# Side-chain swaps in a minibinder against an N-acetyltransferase

The target is an N-acetyltransferase, or possibly one domain of it.

Target sequence: MTTITYDTPTLADADALDAMAQESWRRTFAHGYTPADLHAYLAEAYGPTGKLRAHLADPAVTWRVARAEGRIVGYAKLVPPWLKEAGPDEAQLGQLYIDYDWHGRGIAQALMDWSIATARAGGARAMLLTVFEENTRAIRFYAKYGFVHIGDYPFPVGDKIDRDLIMKLDL

Starting minibinder: MLTKEERFQEIKRKFRAAAAAAGVDIDSDDPDDAVNSQMASFIFRLTRRQYPDLDPNVTLEDLLKDN

This is the structural model for those sequences.
């Protein structure tokens, strides 16, 4: 039986977090599917100068990691709100991610529970997130927590504009 | 060289391989799969940018389905 523990990462975890997140993308593209835009994204998001490391060093970003067998197997981060719809003293869930090999262990629920409790304890009156309108599975998960659709965020993709839902949970 | 349908099927095959590698199971209701399905959503958007002639009515689920 493997025990999953949850704690706050430090800068000492930067290499492990970066490697875990990159490994997920690398597994995704092992089959020769690598659009040019995705390659540029990976270079921006990861590595020594990537956004993931910048967020780990940023005291305004709050993290939680799931650990098992000496490894990080999932994470969540609360970010300073960048949505125009976020009022003062509101929080934004920036990312949730679970290592594929550790699915089915309740990690997403644990990280979401932590995110909500942490935002509430910090005095946030609401928590916002965005989700692609066609991602019905994620929308159902958020709706089970009480998130409701309050607006749309335009997401440019080439010549088209996708619709992300802005979802909000009152705290 | 490729017909429109052959191009669509090639795109679908590549997308499904990438999504499977990311651990996306379209039929799963497990929250852990639901959260990670956002990776497939991002890849879908990049795919539409790369192939702007893809039928705009094609959905993320259409690409993930086995057929």
């Amino acid at each position: 039986m493997t025990t999953i523990t949850y704690d706050t990462p430090t800068l000492a975890d930067a290499d492990a977090l970066d490697a875990m997140a990159q490994e997920s993308w690398r597994r995704t593209f092992a089959h020769g599917y690598t659009p040019a835009d995705l390659h540029a994204y990976l270079a921006e998001a990861y590595g020594p100068t990537g956004k993931l490391r910048a967020h780990l060093a940023d005291p305004a970003v709050t993290w939680r990691v799931a650990r098992a067998e000496g490894r990080i197997v999932g994470y969540a981060k609360l970010v300073p709100p960048w949505l125009k719809e976020a009022g003062p003293d509101e929080a934004q869930l920036g990312q949730l991610y679970i290592d594929y090999d550790w699915h089915g262990r309740g990690i997403a629920q644990a990280l979401m529970d932590w995110s909500i409790a942490t935002a509430r304890a910090g005095g946030a009156r609401a928590m916002l997130l965005t989700v692609f309108e066609e991602n019905t599975r994620a929308i159902r998960f958020y709706a089970k927590y009480g998130f409701v659709h309050i607006g749309d965020y335009p997401f440019p993709v080439g010549d088209k504009i996708d619709r992300d839902l802005i979802m909000k949970l009152d705290l | 060289m490729l017909t429109k349908e052959e191009r669509f099927q090639e795109i679908k095959r590549k997308f499904r391989a990438a999504a499977a590698a990311a651990g996306v199971d379209i039929d799963s209701d497990d929250p852990d799969d639901a959260v990670n399905s956002q990776m497939a959503s991002f890849i879908f958007r990049l795919t539409r940018r790369q192939y702007p002639d893809l039928d705009p009515n094609v959905t993320l689920e259409d690409l993930l389905k086995d057929n």

Every structure and binding outcome here comes from prediction, and none has been measured.

## The second helix and its flanking segments

The first trial, D30E, leaves predicted binding about the same. Binder D30 sits in the loop before the second helix and only grazes target G104, and the longer glutamate finds no lasting partner. Nearby, a backbone hydrogen bond to target R137 passes from binder D25 to I26. The starting sequence remains the best design so far.

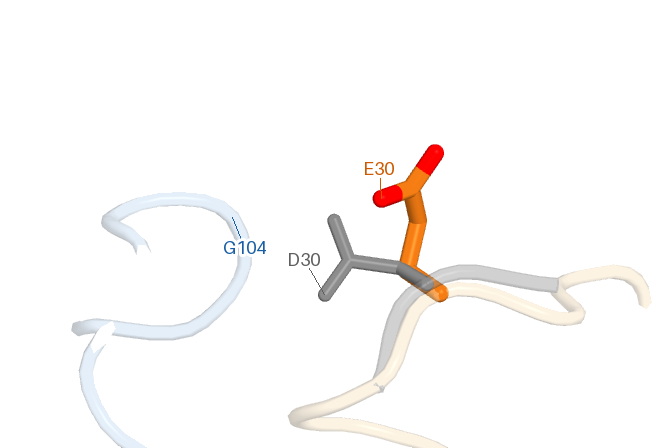
D30E beside target G104, with the old side chain in gray, the new one in orange and the target in blue. Here and below, any dashes link polar atoms that lie close in one sampled model; the discussion ignores those that don't recur across predictions.

A21L, I43E and P56F together are computed to be unfavorable. Originally, binder A21 lies against target R27 and H31, binder I43 against target W25, T28 and Y33, and binder P56 just reaches target K160. The variant cannot be placed reliably. Putting a charge into the largely aromatic surroundings of I43 is a plausible cost, but the swaps are not tested separately.

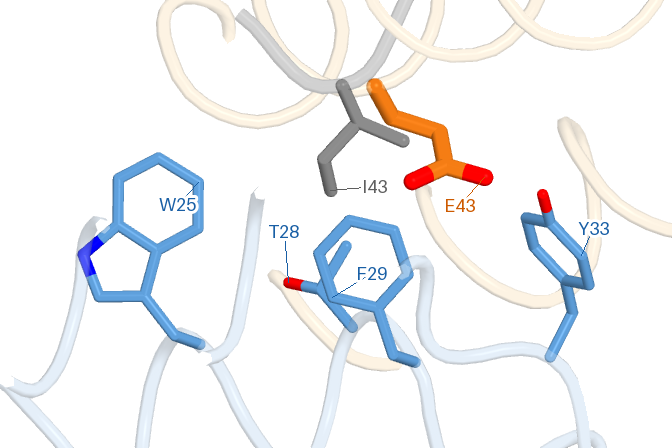
I43E among target W25, T28, F29 and Y33.

D32K alone is predicted to weaken binding. Near the start of the second helix, binder D32 rests on target I98 and H103 and hydrogen-bonds to the backbone of target G104, R105, I107 and A108. This looks like a nest of backbone amides suited to an anion. Lysine cannot accept such bonds, which may be why no dependable complex emerges.

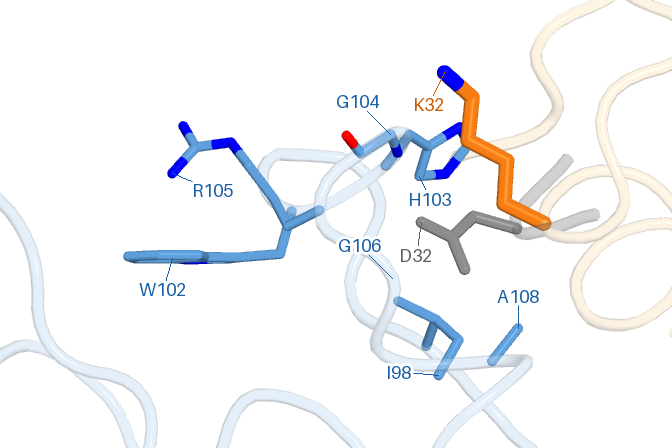
D32K at target I98, the loop from W102 to G106, and A108.

The next trial combines A17F, D30H and R45K, and is computed to be unfavorable. Binder A17 touches target H31, while binder R45 lies along target F132, F155 and V157 and forms salt bridges with target D162 and D164. Lysine keeps the charge but lacks the flat, branched guanidinium group. That could matter, though with several swaps and an uncertain pose the cause stays open.

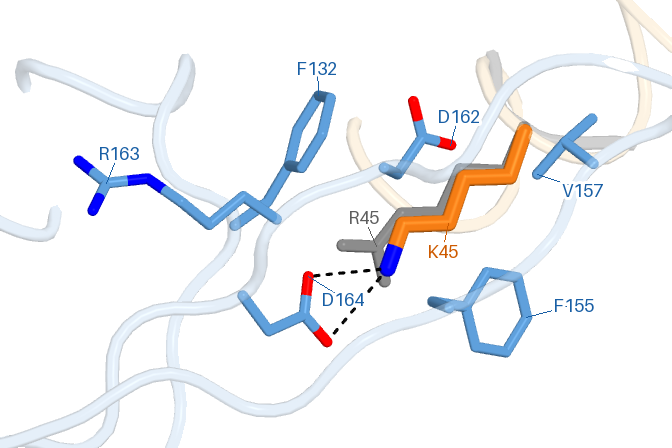
R45K with target F132, F155, V157, D162 and D164.

With K14A, D25S and A34V, predicted binding is essentially unchanged, and the swaps are not kept. Binder position 14 still touches target Y33, and position 25 still bonds to target R137 through its backbone, so neither contact seems to need the original side chain. Valine at 34 extends the alanine's contact with target R137 to A138 and F141, without a net gain for this combination.

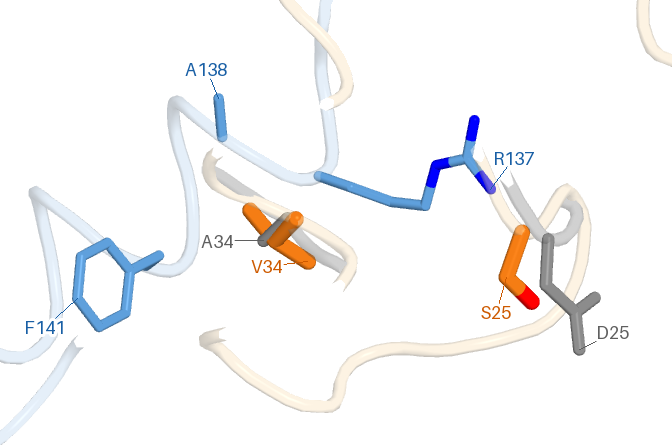
A34V and D25S near target R137, A138 and F141.

Weaker binding is predicted for A34P, I43V and R45Q, and the variant's placement is unresolved. Each swap has a possible cost. Proline may disturb the binder helix beside target R137, valine offers less surface to target W25, T28 and Y33, and glutamine cannot form the salt bridges to target D162 and D164.

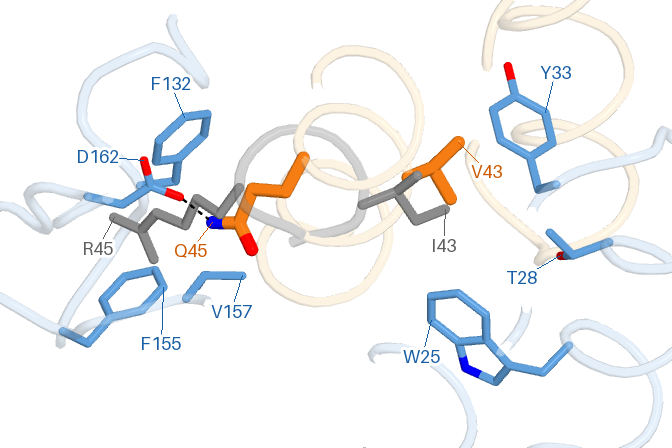
R45Q and I43V with target W25, T28, Y33, F132, F155, V157 and D162.

P31F, D33K and S41R are computed to be strongly unfavorable as a set. In the starting design, binder P31 meets target Q109 and F141, binder D33 hydrogen-bonds to target H103, and binder S41 sits against target F132 while bonding to N135. All the replacements are larger and two bring positive charge, so crowding or electrostatics could be responsible. There is no trustworthy pose to decide between them.

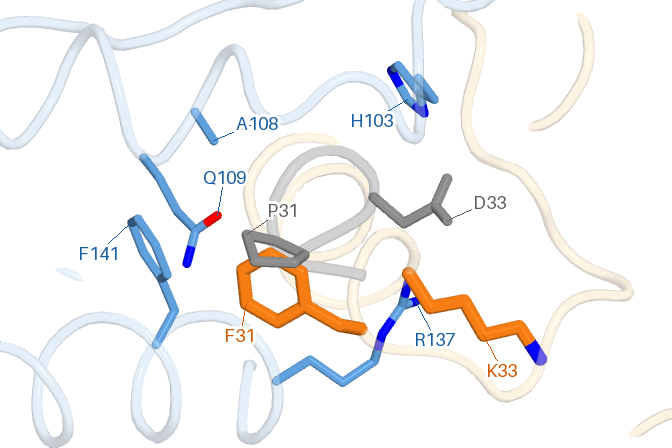
P31F and D33K, laid onto the earlier design's pose, near target H103, Q109, R137 and F141.

## The middle of the second helix

V35I makes no appreciable difference to predicted binding. Binder V35 occupies a hydrophobic pocket formed by target L96, I98, A108 and F141. Isoleucine trades the A108 contact for one with target Y142, while binder N36 stops leaning on target I98. The pocket appears to accept either branched side chain, and valine stays.

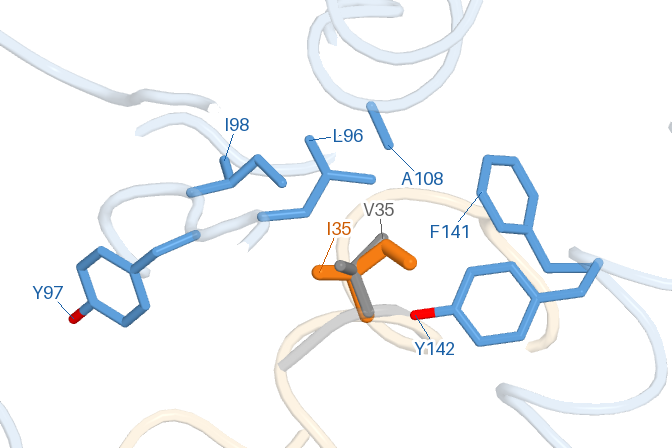
V35I among target L96, I98, A108, F141 and Y142.

The combination of A34V, M39L and F42D is predicted to strengthen binding, and becomes the best design so far. Binder F42 lay against target W25, L38 and Y41. Aspartate keeps the W25 and Y41 contacts and hydrogen-bonds to target Y41 and Y46, a reminder that a tyrosine-lined surface offers hydroxyls as well as rings.

Binder V34 adds target F141, whereas L39 keeps target W25 but gives up the methionine's contacts with S24 and Y97. Binder Q38 also loses its bond to target Y142. The new tyrosine bonds are an attractive explanation for the gain, but no swap is isolated, and all three are carried forward.

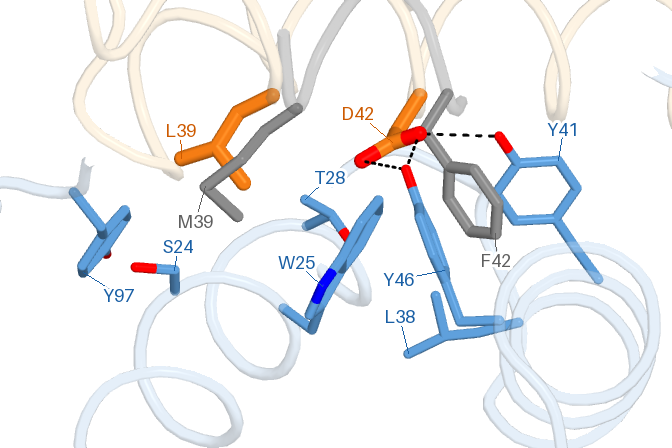
F42D and M39L with target S24, W25, L38, Y41, Y46 and Y97.

## The target's loops and the surfaces beside them

On this new background, D32Q is computed to be unfavorable. The binder's aspartate bonds to the target backbone all the way from G104 to A108, and glutamine retains only the bond to A108. Neighboring binder P31 also comes away from target Q109 and F141. Taken with the lysine result, this suggests that the loop prefers a short, negatively charged side chain.

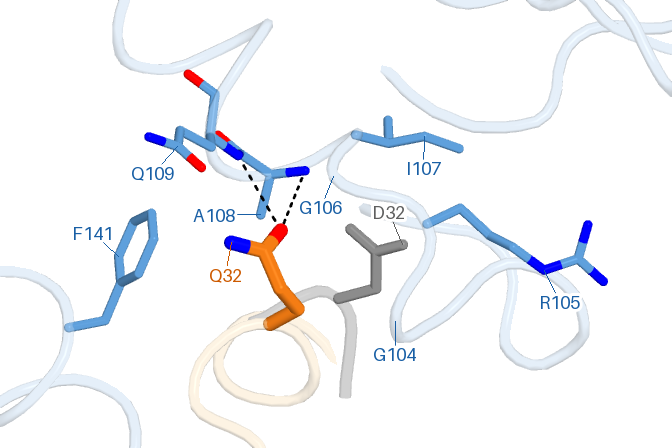
D32Q beside target G104 through Q109, and F141.

A18Y, in the binder's first helix, is predicted to weaken binding. Alanine fits against target T28, H31 and Y33. Tyrosine exchanges H31 for target P35 and adds a hydrogen bond to the Y33 backbone, but binder A17 loses target H31 and binder D42 loses its bond to target Y46. The larger ring may shift the binder enough to cost more than it gains locally.

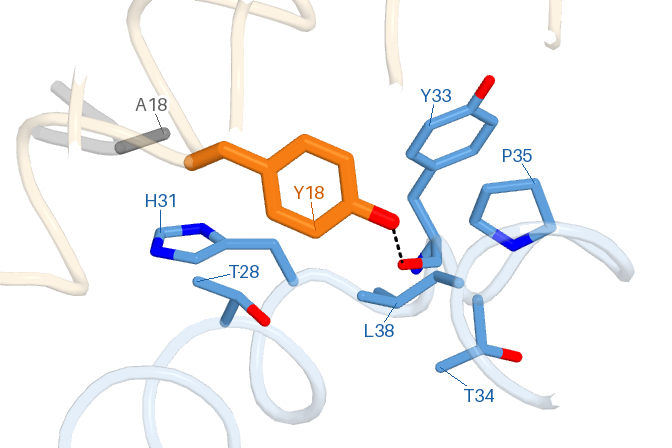
A18Y with target T28, H31, Y33 and P35.

For V34D, the prediction is much weaker binding. Binder V34 rests on target R137 and F141, and with aspartate the complex has no well-defined arrangement. One might expect an acid to pair with the arginine, but the position seems to need nonpolar contact instead, perhaps because a carboxylate beside the phenyl ring would be costly to strip of water.

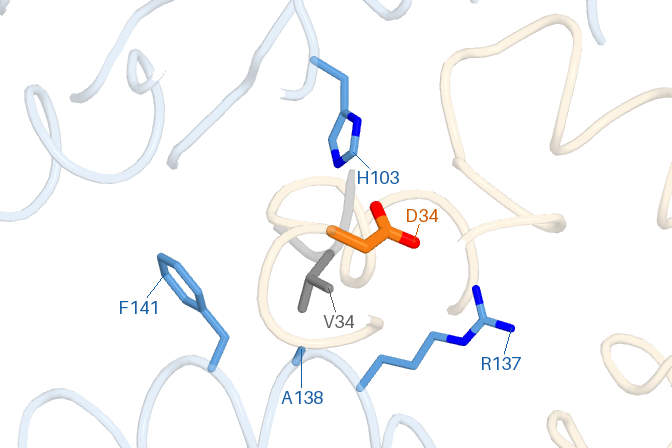
V34D near target H103, R137, A138 and F141.

R45E is computed to be highly unfavorable. In the best design so far, binder R45 lies against target Y41, F132, F155 and V157 and pairs with target D162 and D164. The variant yields no reliable model, but glutamate would presumably turn those salt bridges into repulsion. Unlike the earlier swaps of this arginine, this one implicates the position by itself.

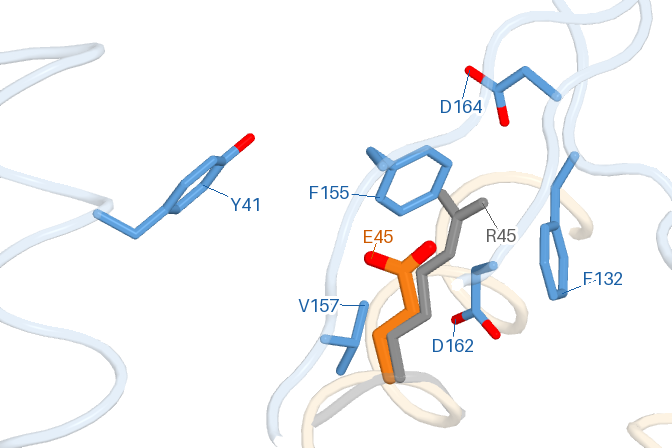
R45E among target Y41, F132, F155, V157, D162 and D164.

## The binder's connecting loop and the start of the second helix

Swapping in phenylalanine with G23F is predicted to weaken binding. Binder G23, in the loop after the first helix, only brushes target Y100 and H103. The new ring reaches target R27 and Y100, and binder D29 gains a salt bridge to target R140. However, binder A18, P31 and L60 lose contact with target T28, Q109 and F132, respectively, which suggests a wider shift in seating.

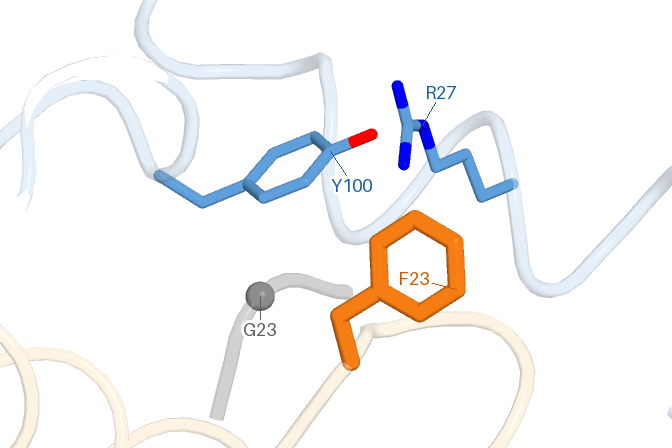
G23F beside target R27 and Y100.

G23I, at the same position, is also computed to be unfavorable. Isoleucine hardly reaches target Y100, and although binder V24 picks up target H103, binder P31 loses target Q109 and binder D42 loses target Y46. Since both bulky replacements fare worse, glycine may be allowing a backbone turn that other residues adopt less easily.

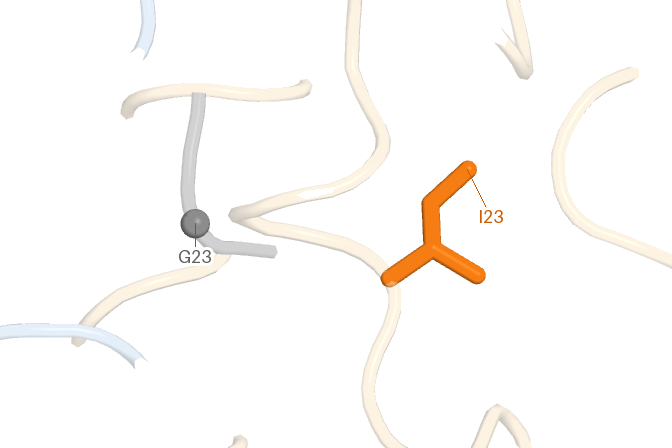
G23I, with the old binder laid onto the new pose and no target residue close enough to draw.

The V34T trial gives weaker predicted binding, with no settled placement on the target. Threonine has nearly the shape of the binder's valine, but presents a hydroxyl in place of a methyl at the site facing target R137 and F141. The penalty is smaller than for aspartate, consistent with a site that disfavors polarity and disfavors negative charge still more.

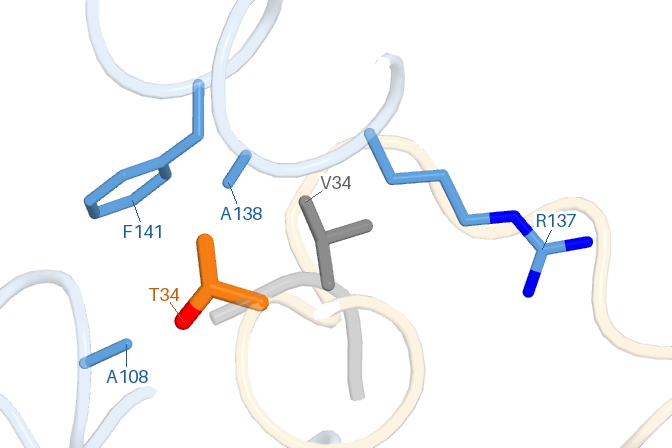
V34T near target A108, R137, A138 and F141.

## The C-terminal half of the second helix

Q50K is computed to be favorable. At the end of the helix, binder Q50 touches target Y33 and hydrogen-bonds to the backbone of target G32. Lysine preserves both interactions and adds a salt bridge to target D37, while binder R49 gains contact with target A40 and Y41. The benefit probably comes from adding a complementary charge without giving up existing contacts. K50 joins the best design so far.

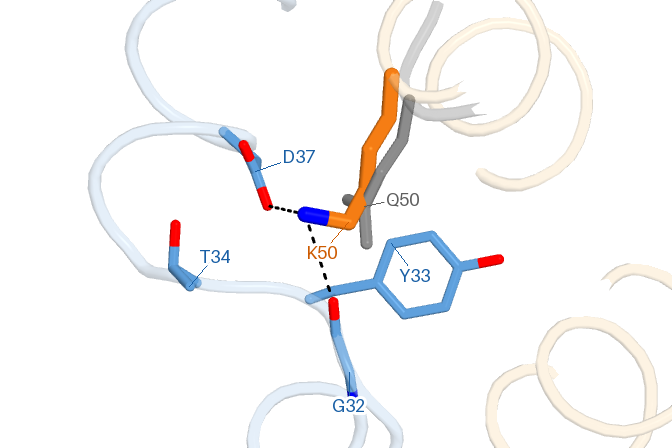
Q50K with target G32, Y33, T34 and D37.

Added to that design, S41V is predicted to strengthen binding and is kept. The binder's serine touches target F132 and hydrogen-bonds to target N135. Valine gives up the bond and sits against both residues. Binder R45 also fits more closely against target D162, and the backbone of binder P56 bonds to target K160. Nonpolar surface beside F132 seems to be worth more than the serine's hydrogen bond.

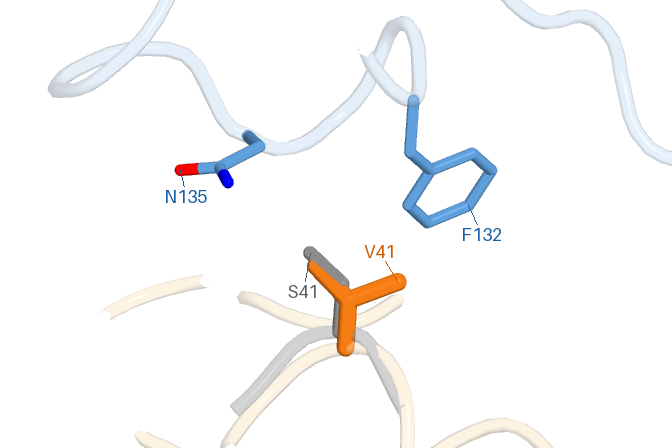
S41V beside target F132 and N135.

## The interface as a whole

The best design overall carries A34V, M39L, S41V, F42D and Q50K. It is predicted to bind far more strongly than the starting design, with a well-defined modelled interface.

Final sequence: MLTKEERFQEIKRKFRAAAAAAGVDIDSDDPDDVVNSQLAVDIFRLTRRKYPDLDPNVTLEDLLKDN

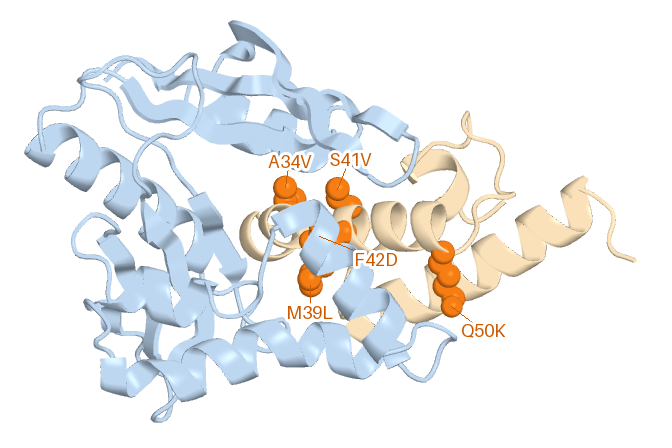
The whole final complex, with the target in pale blue, the binder in pale orange and the side chains that differ from the start as orange spheres.

The predictions favor a binder whose second helix carries most of the interface. Near its start, they favor aspartate at 32 to engage the target backbone from G104 to A108, and a compact nonpolar residue at 34 against target R137 and F141. Either valine or isoleucine at 35 suits the pocket around target L96 and I98.

Further along, they favor valine at 41 beside target F132, arginine at 45 facing target D162 and D164, and lysine at 50 within reach of target D37. Aspartate at 42, bonded to target Y41 and Y46, is supported only as part of a set with binder V34 and L39.

The computed outcomes argue against reversing the charge at binder positions 32 or 45, replacing D32 with glutamine, or putting a polar side chain at 34. They also favor keeping binder A18 and G23 small, since bulky residues there can gain local contacts while others are lost across the interface.